# Mutating a nanobody against an Actinoplanes anti-sigma factor antagonist

The target is an anti-sigma factor antagonist from Actinoplanes, or possibly one domain of it: MTTAPQWSAHVTEEGDTNTVALTGELDLLVADELTQLLITRLDRPGTVRVIADLTAVTFLDSAALGSLIVAYRHAQETGERFTLANPTRPVRRILDISGVYDILTDAA

The starting binder is a 126-residue nanobody: QVQLVESGGGPVEAGGSLRLSCAASGRTSSILQMAWFRQAPGKEREFLSVLYLSSGRTSIADSVKGRFTMSRDPAKITVYLQMNGLKPEDTAVYYCAATSWLYSYNGYTTKDFDDWGQGTQVTVSS

Here is the predicted structure of the unmutated complex.
Amino acid sequence: MTTAPQWSAHVTEEGDTNTVALTGELDLLVADELTQLLITRLDRPGTVRVIADLTAVTFLDSAALGSLIVAYRHAQETGERFTLANPTRPVRRILDISGVYDILTDAA
Amino acid sequence: QVQLVESGGGPVEAGGSLRLSCAASGRTSSILQMAWFRQAPGKEREFLSVLYLSSGRTSIADSVKGRFTMSRDPAKITVYLQMNGLKPEDTAVYYCAATSWLYSYNGYTTKDFDDWGQGTQVTVSS
Repeated sequence: MTTAPQWSAHVTEEGDTNTVALTGELDLLVADELTQLLITRLDRPGTVRVIADLTAVTFLDSAALGSLIVAYRHAQETGERFTLANPTRPVRRILDISGVYDILTDAA
Repeated sequence: QVQLVESGGGPVEAGGSLRLSCAASGRTSSILQMAWFRQAPGKEREFLSVLYLSSGRTSIADSVKGRFTMSRDPAKITVYLQMNGLKPEDTAVYYCAATSWLYSYNGYTTKDFDDWGQGTQVTVSS
């Protein structure tokens, strides 16, 4: 029996901006790989900004949120920008409740 | 616009070892996974191994587990397939593949990869 993936990611590079389109349910099982993916995008030579596109993210728990926060902190330390785009309503609520919506969507 | 070039194939005696290389060039910045497949005469391409470039984690097909290992050069977009204990049934064309997609499942097929090398022949004699 073929099992659909829990999550997937796709990277598009345009100039100095990397967009990581995330799909599916992001939780503890994927948190380590998600962190490594985002850090690797931030660490690519010539990258100024990484955008995590959450359009297709249907679920986000505290472990996966932790991965996003780690990427944000990494970008702060290296002088790059990391932002989220297009959170779905359930994901937006989690970001609001956790108090991180503004910093993850409005980072300068 | 990704070019993949395999090397390291050739004739080898049964029980021997070979190390295959695949170098990626061109627009490699978006590659998230690289993989090895093989195609024996008259058969479909068989998945052997995948490497997640962000984490360095690998997955190996059961048919070659314990004999084949995949690794990478951290300085370049280059992956390797170390093949030990080679058998005549390992005779095949070995292909390198790459994709800008990352999936969380363990059933890889040729449809999961965007770019392919030309292949390198491995011939195992008894």

The site spans target strand residues W7 to E13 and a helix bearing E33, Q36, L37 and R41. The binder's CDR3 runs along the strand, CDR2 meets the helix, and CDR1 touches both. Numbering is sequential along each chain, not an antibody scheme. Every structure and binding outcome here comes from computation, not experiment.

## Y105F

The Y105F mutant is predicted to bind about as well as the starting design, our current lead. Y105, in CDR3, rests against target P5. Phenylalanine keeps the ring without its hydroxyl, which seems dispensable, although the mutant's pose is uncertain. The lead stays.

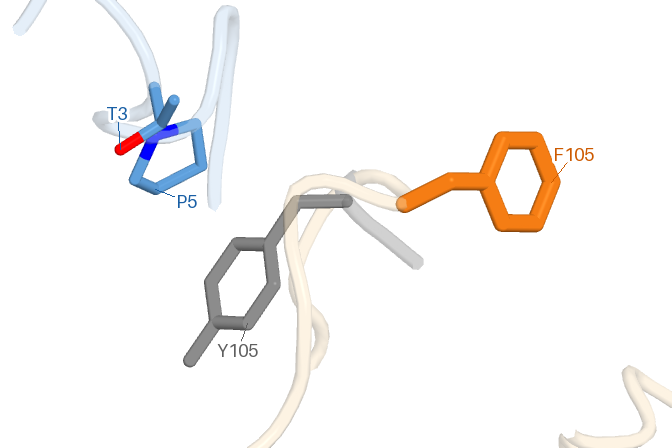
Y105F near target T3 and P5, with the old side chain gray, the new one orange and target residues blue, as in all close-ups. In every panel, a dashed line is a polar contact in that particular model; only those that persist from model to model count as bonds in the text.

## S30N, R57L and S104T

Carrying S30N, R57L and S104T, the binder is predicted to be weaker than the current lead. S30 in CDR1 only grazes the target, but R57 in CDR2 forms a salt bridge with target E33, which leucine cannot make. Threonine adds a branch where S104 in CDR3 hydrogen-bonds to the backbone of target Q6 and W7. Without a reliable pose, the cause stays open.

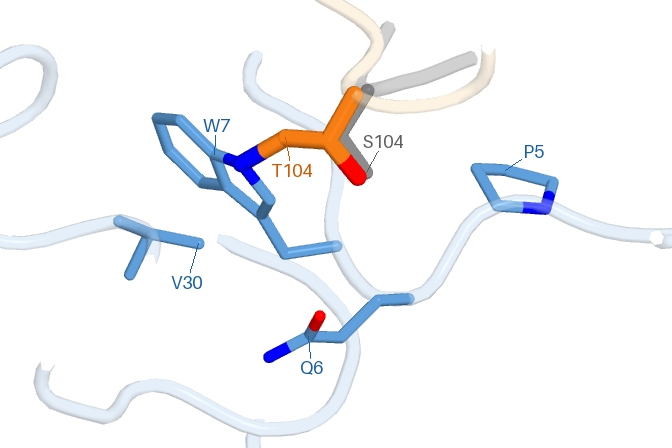
S104T beside target P5, Q6, W7 and V30.

## Y105V

Let's talk about Y105V: it leaves predicted binding about the same, and the lead stands. The pose is again uncertain, but tolerance of a small aliphatic residue suggests that the contact with target P5 needs no aromatic ring.

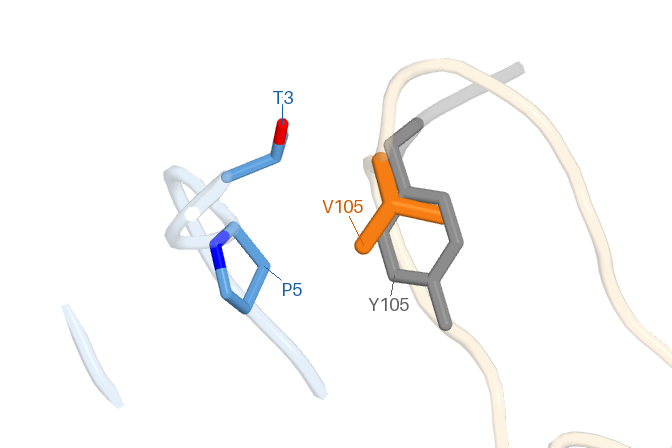
Y105V beside target T3 and P5.

## S30P, W101S and Y105D

With S30P, W101S and Y105D, modelled association is disfavored relative to the current lead. Serine removes the large CDR3 ring that lies against target H10, proline constrains CDR1, and aspartate puts a charge near target P5. Any could matter, and no dependable structure emerges.

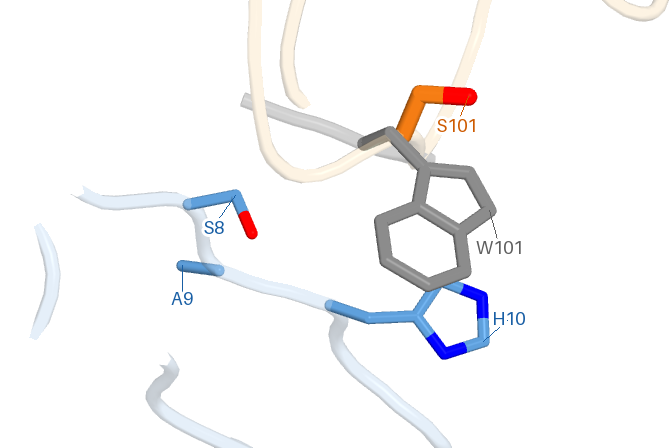
W101S, overlaid on the earlier design's pose, with target S8, A9 and H10.

## S30P, R57K and W101L

Carrying S30P, R57K and W101L, the binder forms a weaker predicted interaction than the current lead and cannot be placed confidently. Lysine keeps the charge that pairs with target E33, while leucine offers target H10 no ring. Since proline again accompanies the loss of W101, their effects cannot be separated.

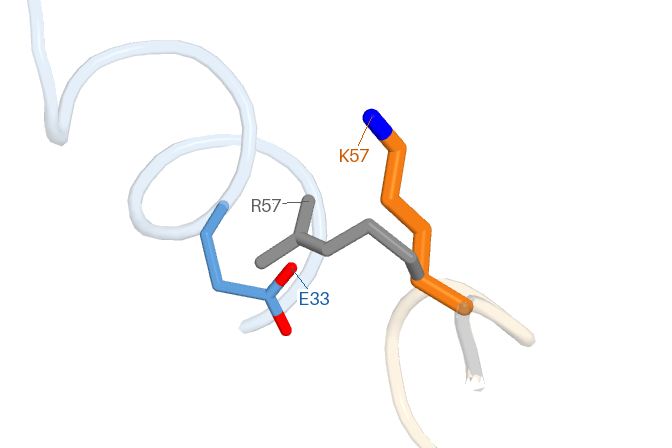
R57K, overlaid on the earlier design's pose, with target E33.

## S104Q

The S104Q mutant's computed affinity is higher than the current lead's. Serine hydrogen-bonds to the backbone of target Q6 and W7 and packs against W7. Glutamine gives up those backbone bonds, yet hydrogen-bonds to W7 and packs against both W7 and E33. Its longer reach plausibly helps it span strand and helix. This mutant becomes the lead.

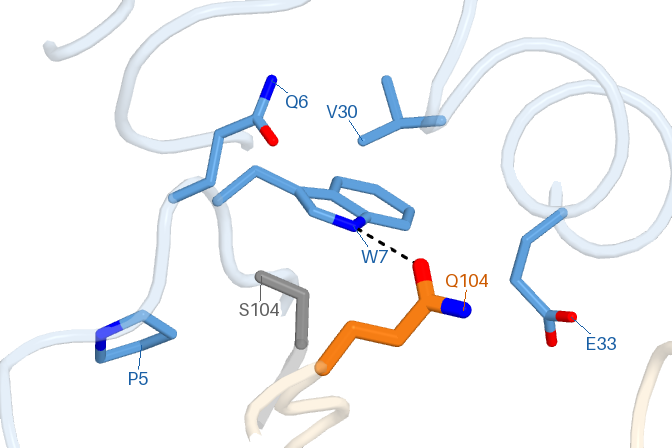
S104Q among target P5, Q6, W7, V30 and E33.

## S29M, S100G and L102Y

The S29M, S100G and L102Y mutant is predicted to bind far more weakly than the current lead. Methionine and glycine remove the hydroxyls with which S29 in CDR1 and S100 in CDR3 bond to target E13 and H10, respectively. Tyrosine adds bulk and polarity where L102 in CDR3 meets target W7 and E33. The pose is too uncertain to show which matters.

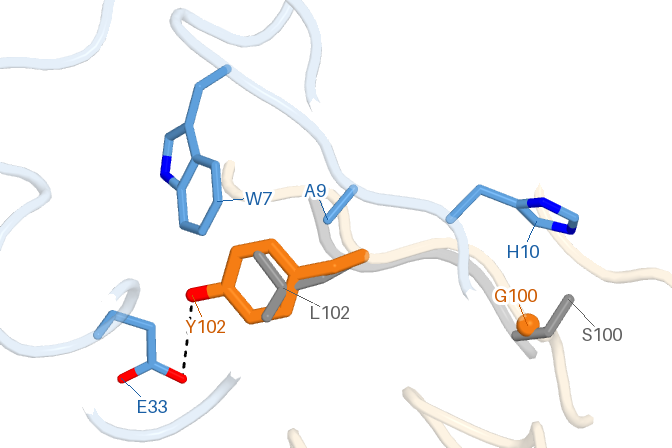
L102Y and S100G with target W7, A9, H10 and E33.

## S30K, S54R and L102F

Carrying S30K, S54R and L102F, the binder is expected to be much weaker than the current lead. S30 lies near target R41, and S54 in CDR2 sits against target Q36 and L37. Long cationic side chains may fit poorly there, and phenylalanine enlarges position 102, but no trustworthy pose tests these ideas.

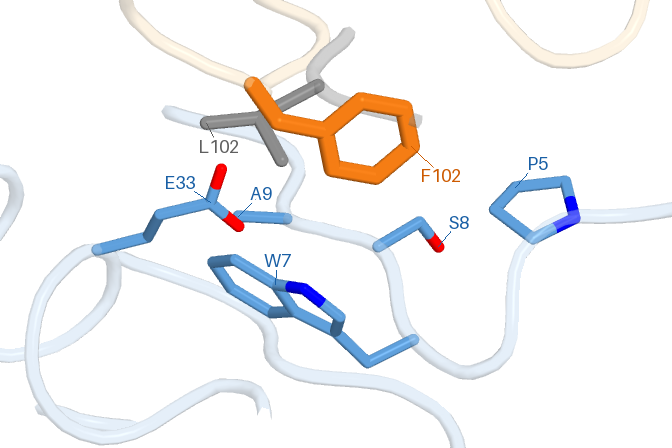
L102F with target P5, W7, S8, A9 and E33.

## L32V, S55K and Y105S

Consider L32V, S55K and Y105S: together they sharply reduce predicted binding. Valine shortens the CDR1 side chain touching target V11 and L37. Lysine replaces a CDR2 serine bonded to target E33, and serine removes the ring against target T2 and P5. The binder's placement is unresolved, so these are only candidate explanations.

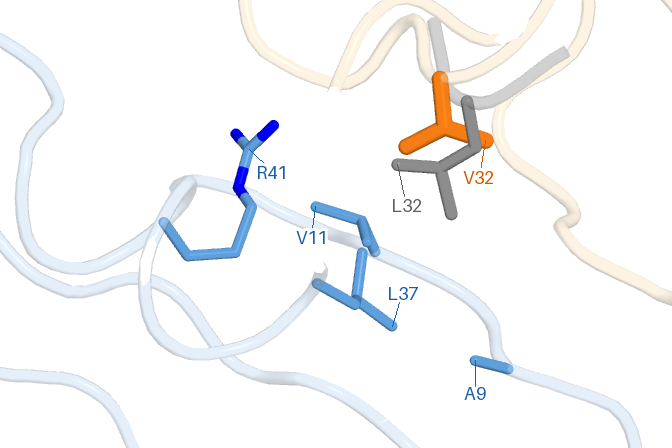
L32V with target A9, V11, L37 and R41.

## L32S, S54K and L102F

With L32S, S54K and L102F, modelled association is strongly disfavored relative to the current lead. A small polar serine seems ill suited to hydrophobic target V11 and L37, and position 54 again gains a positive charge alongside F102. No reliable pose distinguishes their contributions.

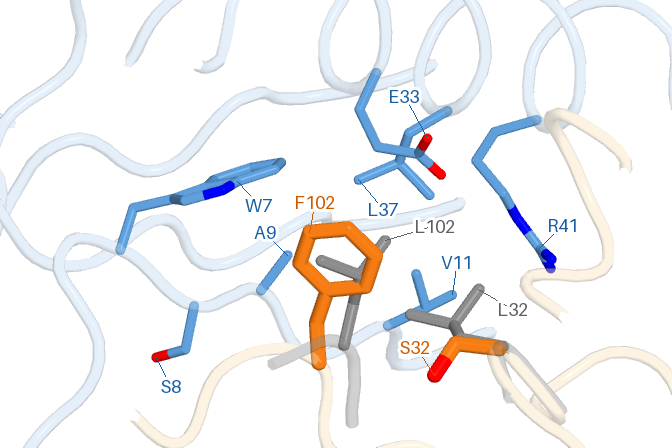
L102F and L32S, overlaid on the earlier design's pose, with target W7, S8, A9, V11, E33, L37 and R41.

## S30T

Carrying S30T, the binder forms a stronger predicted interaction than the current lead. Serine only brushes target V11, E13 and R41, whereas threonine packs against V11 and T12. The added methyl group probably fills a small gap beside the strand. T30 joins Q104 in the lead.

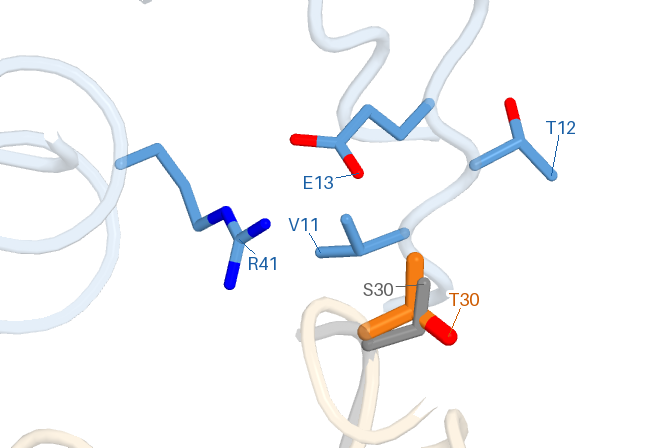
S30T with target V11, T12, E13 and R41.

## R57K

The R57K mutant's computed affinity is about the same as the current lead's. The salt bridge moves from target E33 to neighboring D32, suggesting that either cation can find an acidic partner. The lead keeps arginine.

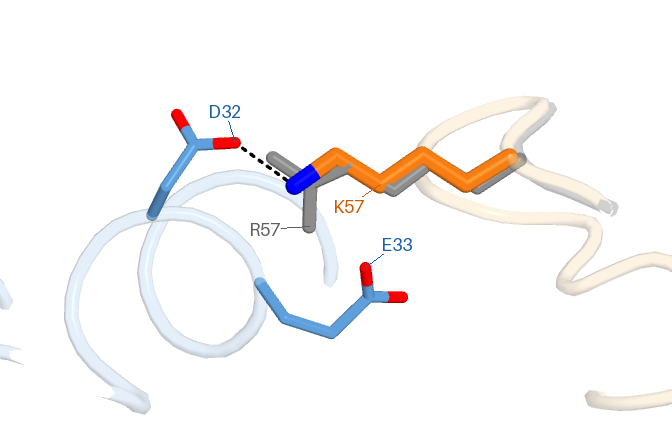
R57K with target D32 and E33.

## S29N, S100D and L102F

The S29N, S100D and L102F mutant is predicted to bind more weakly than the current lead. N29 keeps the bonds to target E13 and R41 and adds a backbone bond with R44. F102 extends its packing to target A9 and L37. However, D100 loses the hydrogen bond to target H10, retaining only backbone pairing with V11. Binder L32 also loses target L37, and Q104 stops packing against W7 and E33. These losses may outweigh the gains.

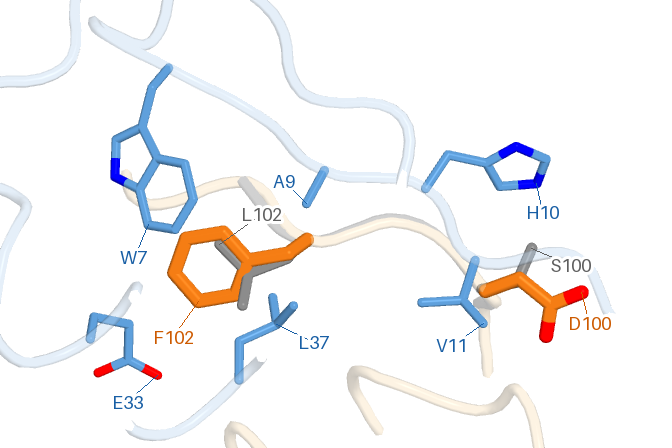
L102F and S100D with target W7, A9, H10, V11, E33 and L37.

## S54H, S100D and L102F

Carrying S54H, S100D and L102F, the binder is predicted to be stronger than the current lead. Histidine keeps serine's packing against target Q36 and L37, extends it to E33 and T40, and hydrogen-bonds to E33, with a backbone bond to T40. F102 reaches target L37 and binder T30 gains E13. Meanwhile, D100 loses the H10 bond, L32 loses L37, and binder S55 releases E33 and Q36.

The previous mutant shares D100 and F102, so broader coverage of the helix by H54 is a plausible explanation, though the two also differ at position 29. All three mutations enter the lead.

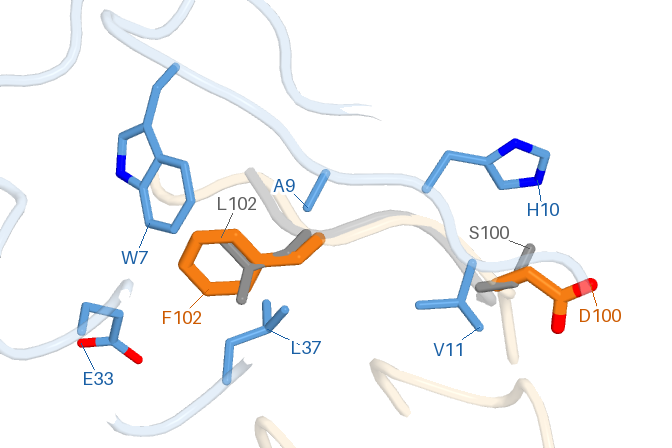
L102F and S100D with target W7, A9, H10, V11, E33 and L37.

## T30P, H54S and W101A

Consider T30P, H54S and W101A: together they greatly weaken predicted binding. They replace side chains contacting target V11 to E13, the helix, and H10, respectively. Lost packing is a reasonable guess, but the pose is unreliable.

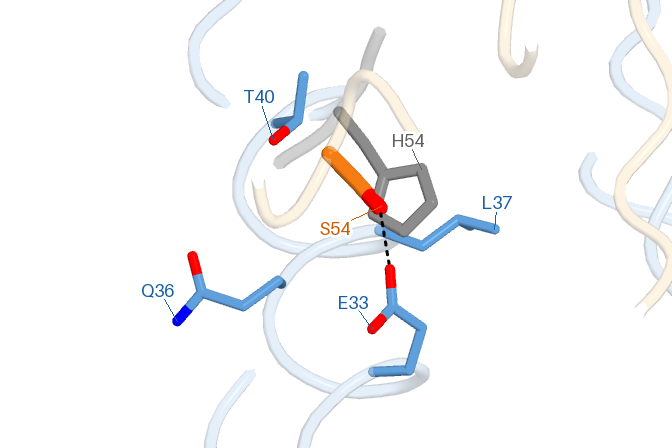
H54S with target E33, Q36, L37 and T40.

## S29N, L32I and Y103R

With S29N, L32I and Y103R, modelled association is favored over the current lead. N29 retains the bonds to target E13 and R41, adds bonds to R44, and packs against E13 and R44. I32 contacts target L37 instead of V11. In CDR3, R103 only skims target P5 and S8, where tyrosine packs. Asparagine's amide may suit the charged patch, but N29 also appears in a mutant predicted to be weaker, so it cannot take sole credit. All three are kept.

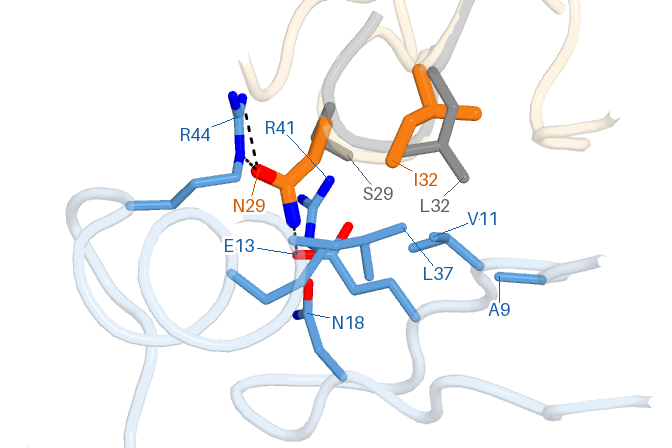
S29N and L32I with target A9, V11, E13, N18, L37, R41 and R44.

## The final design

The best design overall carries S29N, S30T, L32I, S54H, S100D, L102F, Y103R and S104Q: QVQLVESGGGPVEAGGSLRLSCAASGRTNTIIQMAWFRQAPGKEREFLSVLYLHSGRTSIADSVKGRFTMSRDPAKITVYLQMNGLKPEDTAVYYCAATDWFRQYNGYTTKDFDDWGQGTQVTVSS

It is predicted to bind far better than the start, with a confidently modelled interface. Here D100 does hydrogen-bond to target H10, while Q104 is no longer among the main contacts.

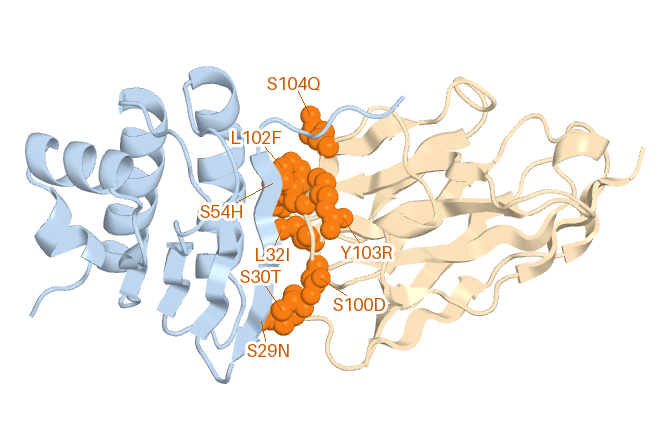
The final complex, with the target pale blue, the binder pale orange and side chains that differ from the start as orange spheres.

## What this target wants

The predictions favor a binder that holds both strand and helix. Along the strand, binder positions 100 and 102 pair with the backbone of target V11 and A9, W101 covers H10, and threonine at 30 packs against V11 to E13. Glutamine at 104 is favored over serine when changed alone.

Toward the helix, the favored combination has hydrophobic residues at 32 and 102 against target L37, histidine at 54 spanning E33 to T40, and a polar residue at 29 for E13, R41 and R44. Position 57 accepts either arginine or lysine, and 105 tolerates phenylalanine or valine.

The predictions disfavor combinations that replace W101, put proline at 30, shrink 32, or place lysine or arginine at 54. None of these changes is tested alone, so each warning is provisional.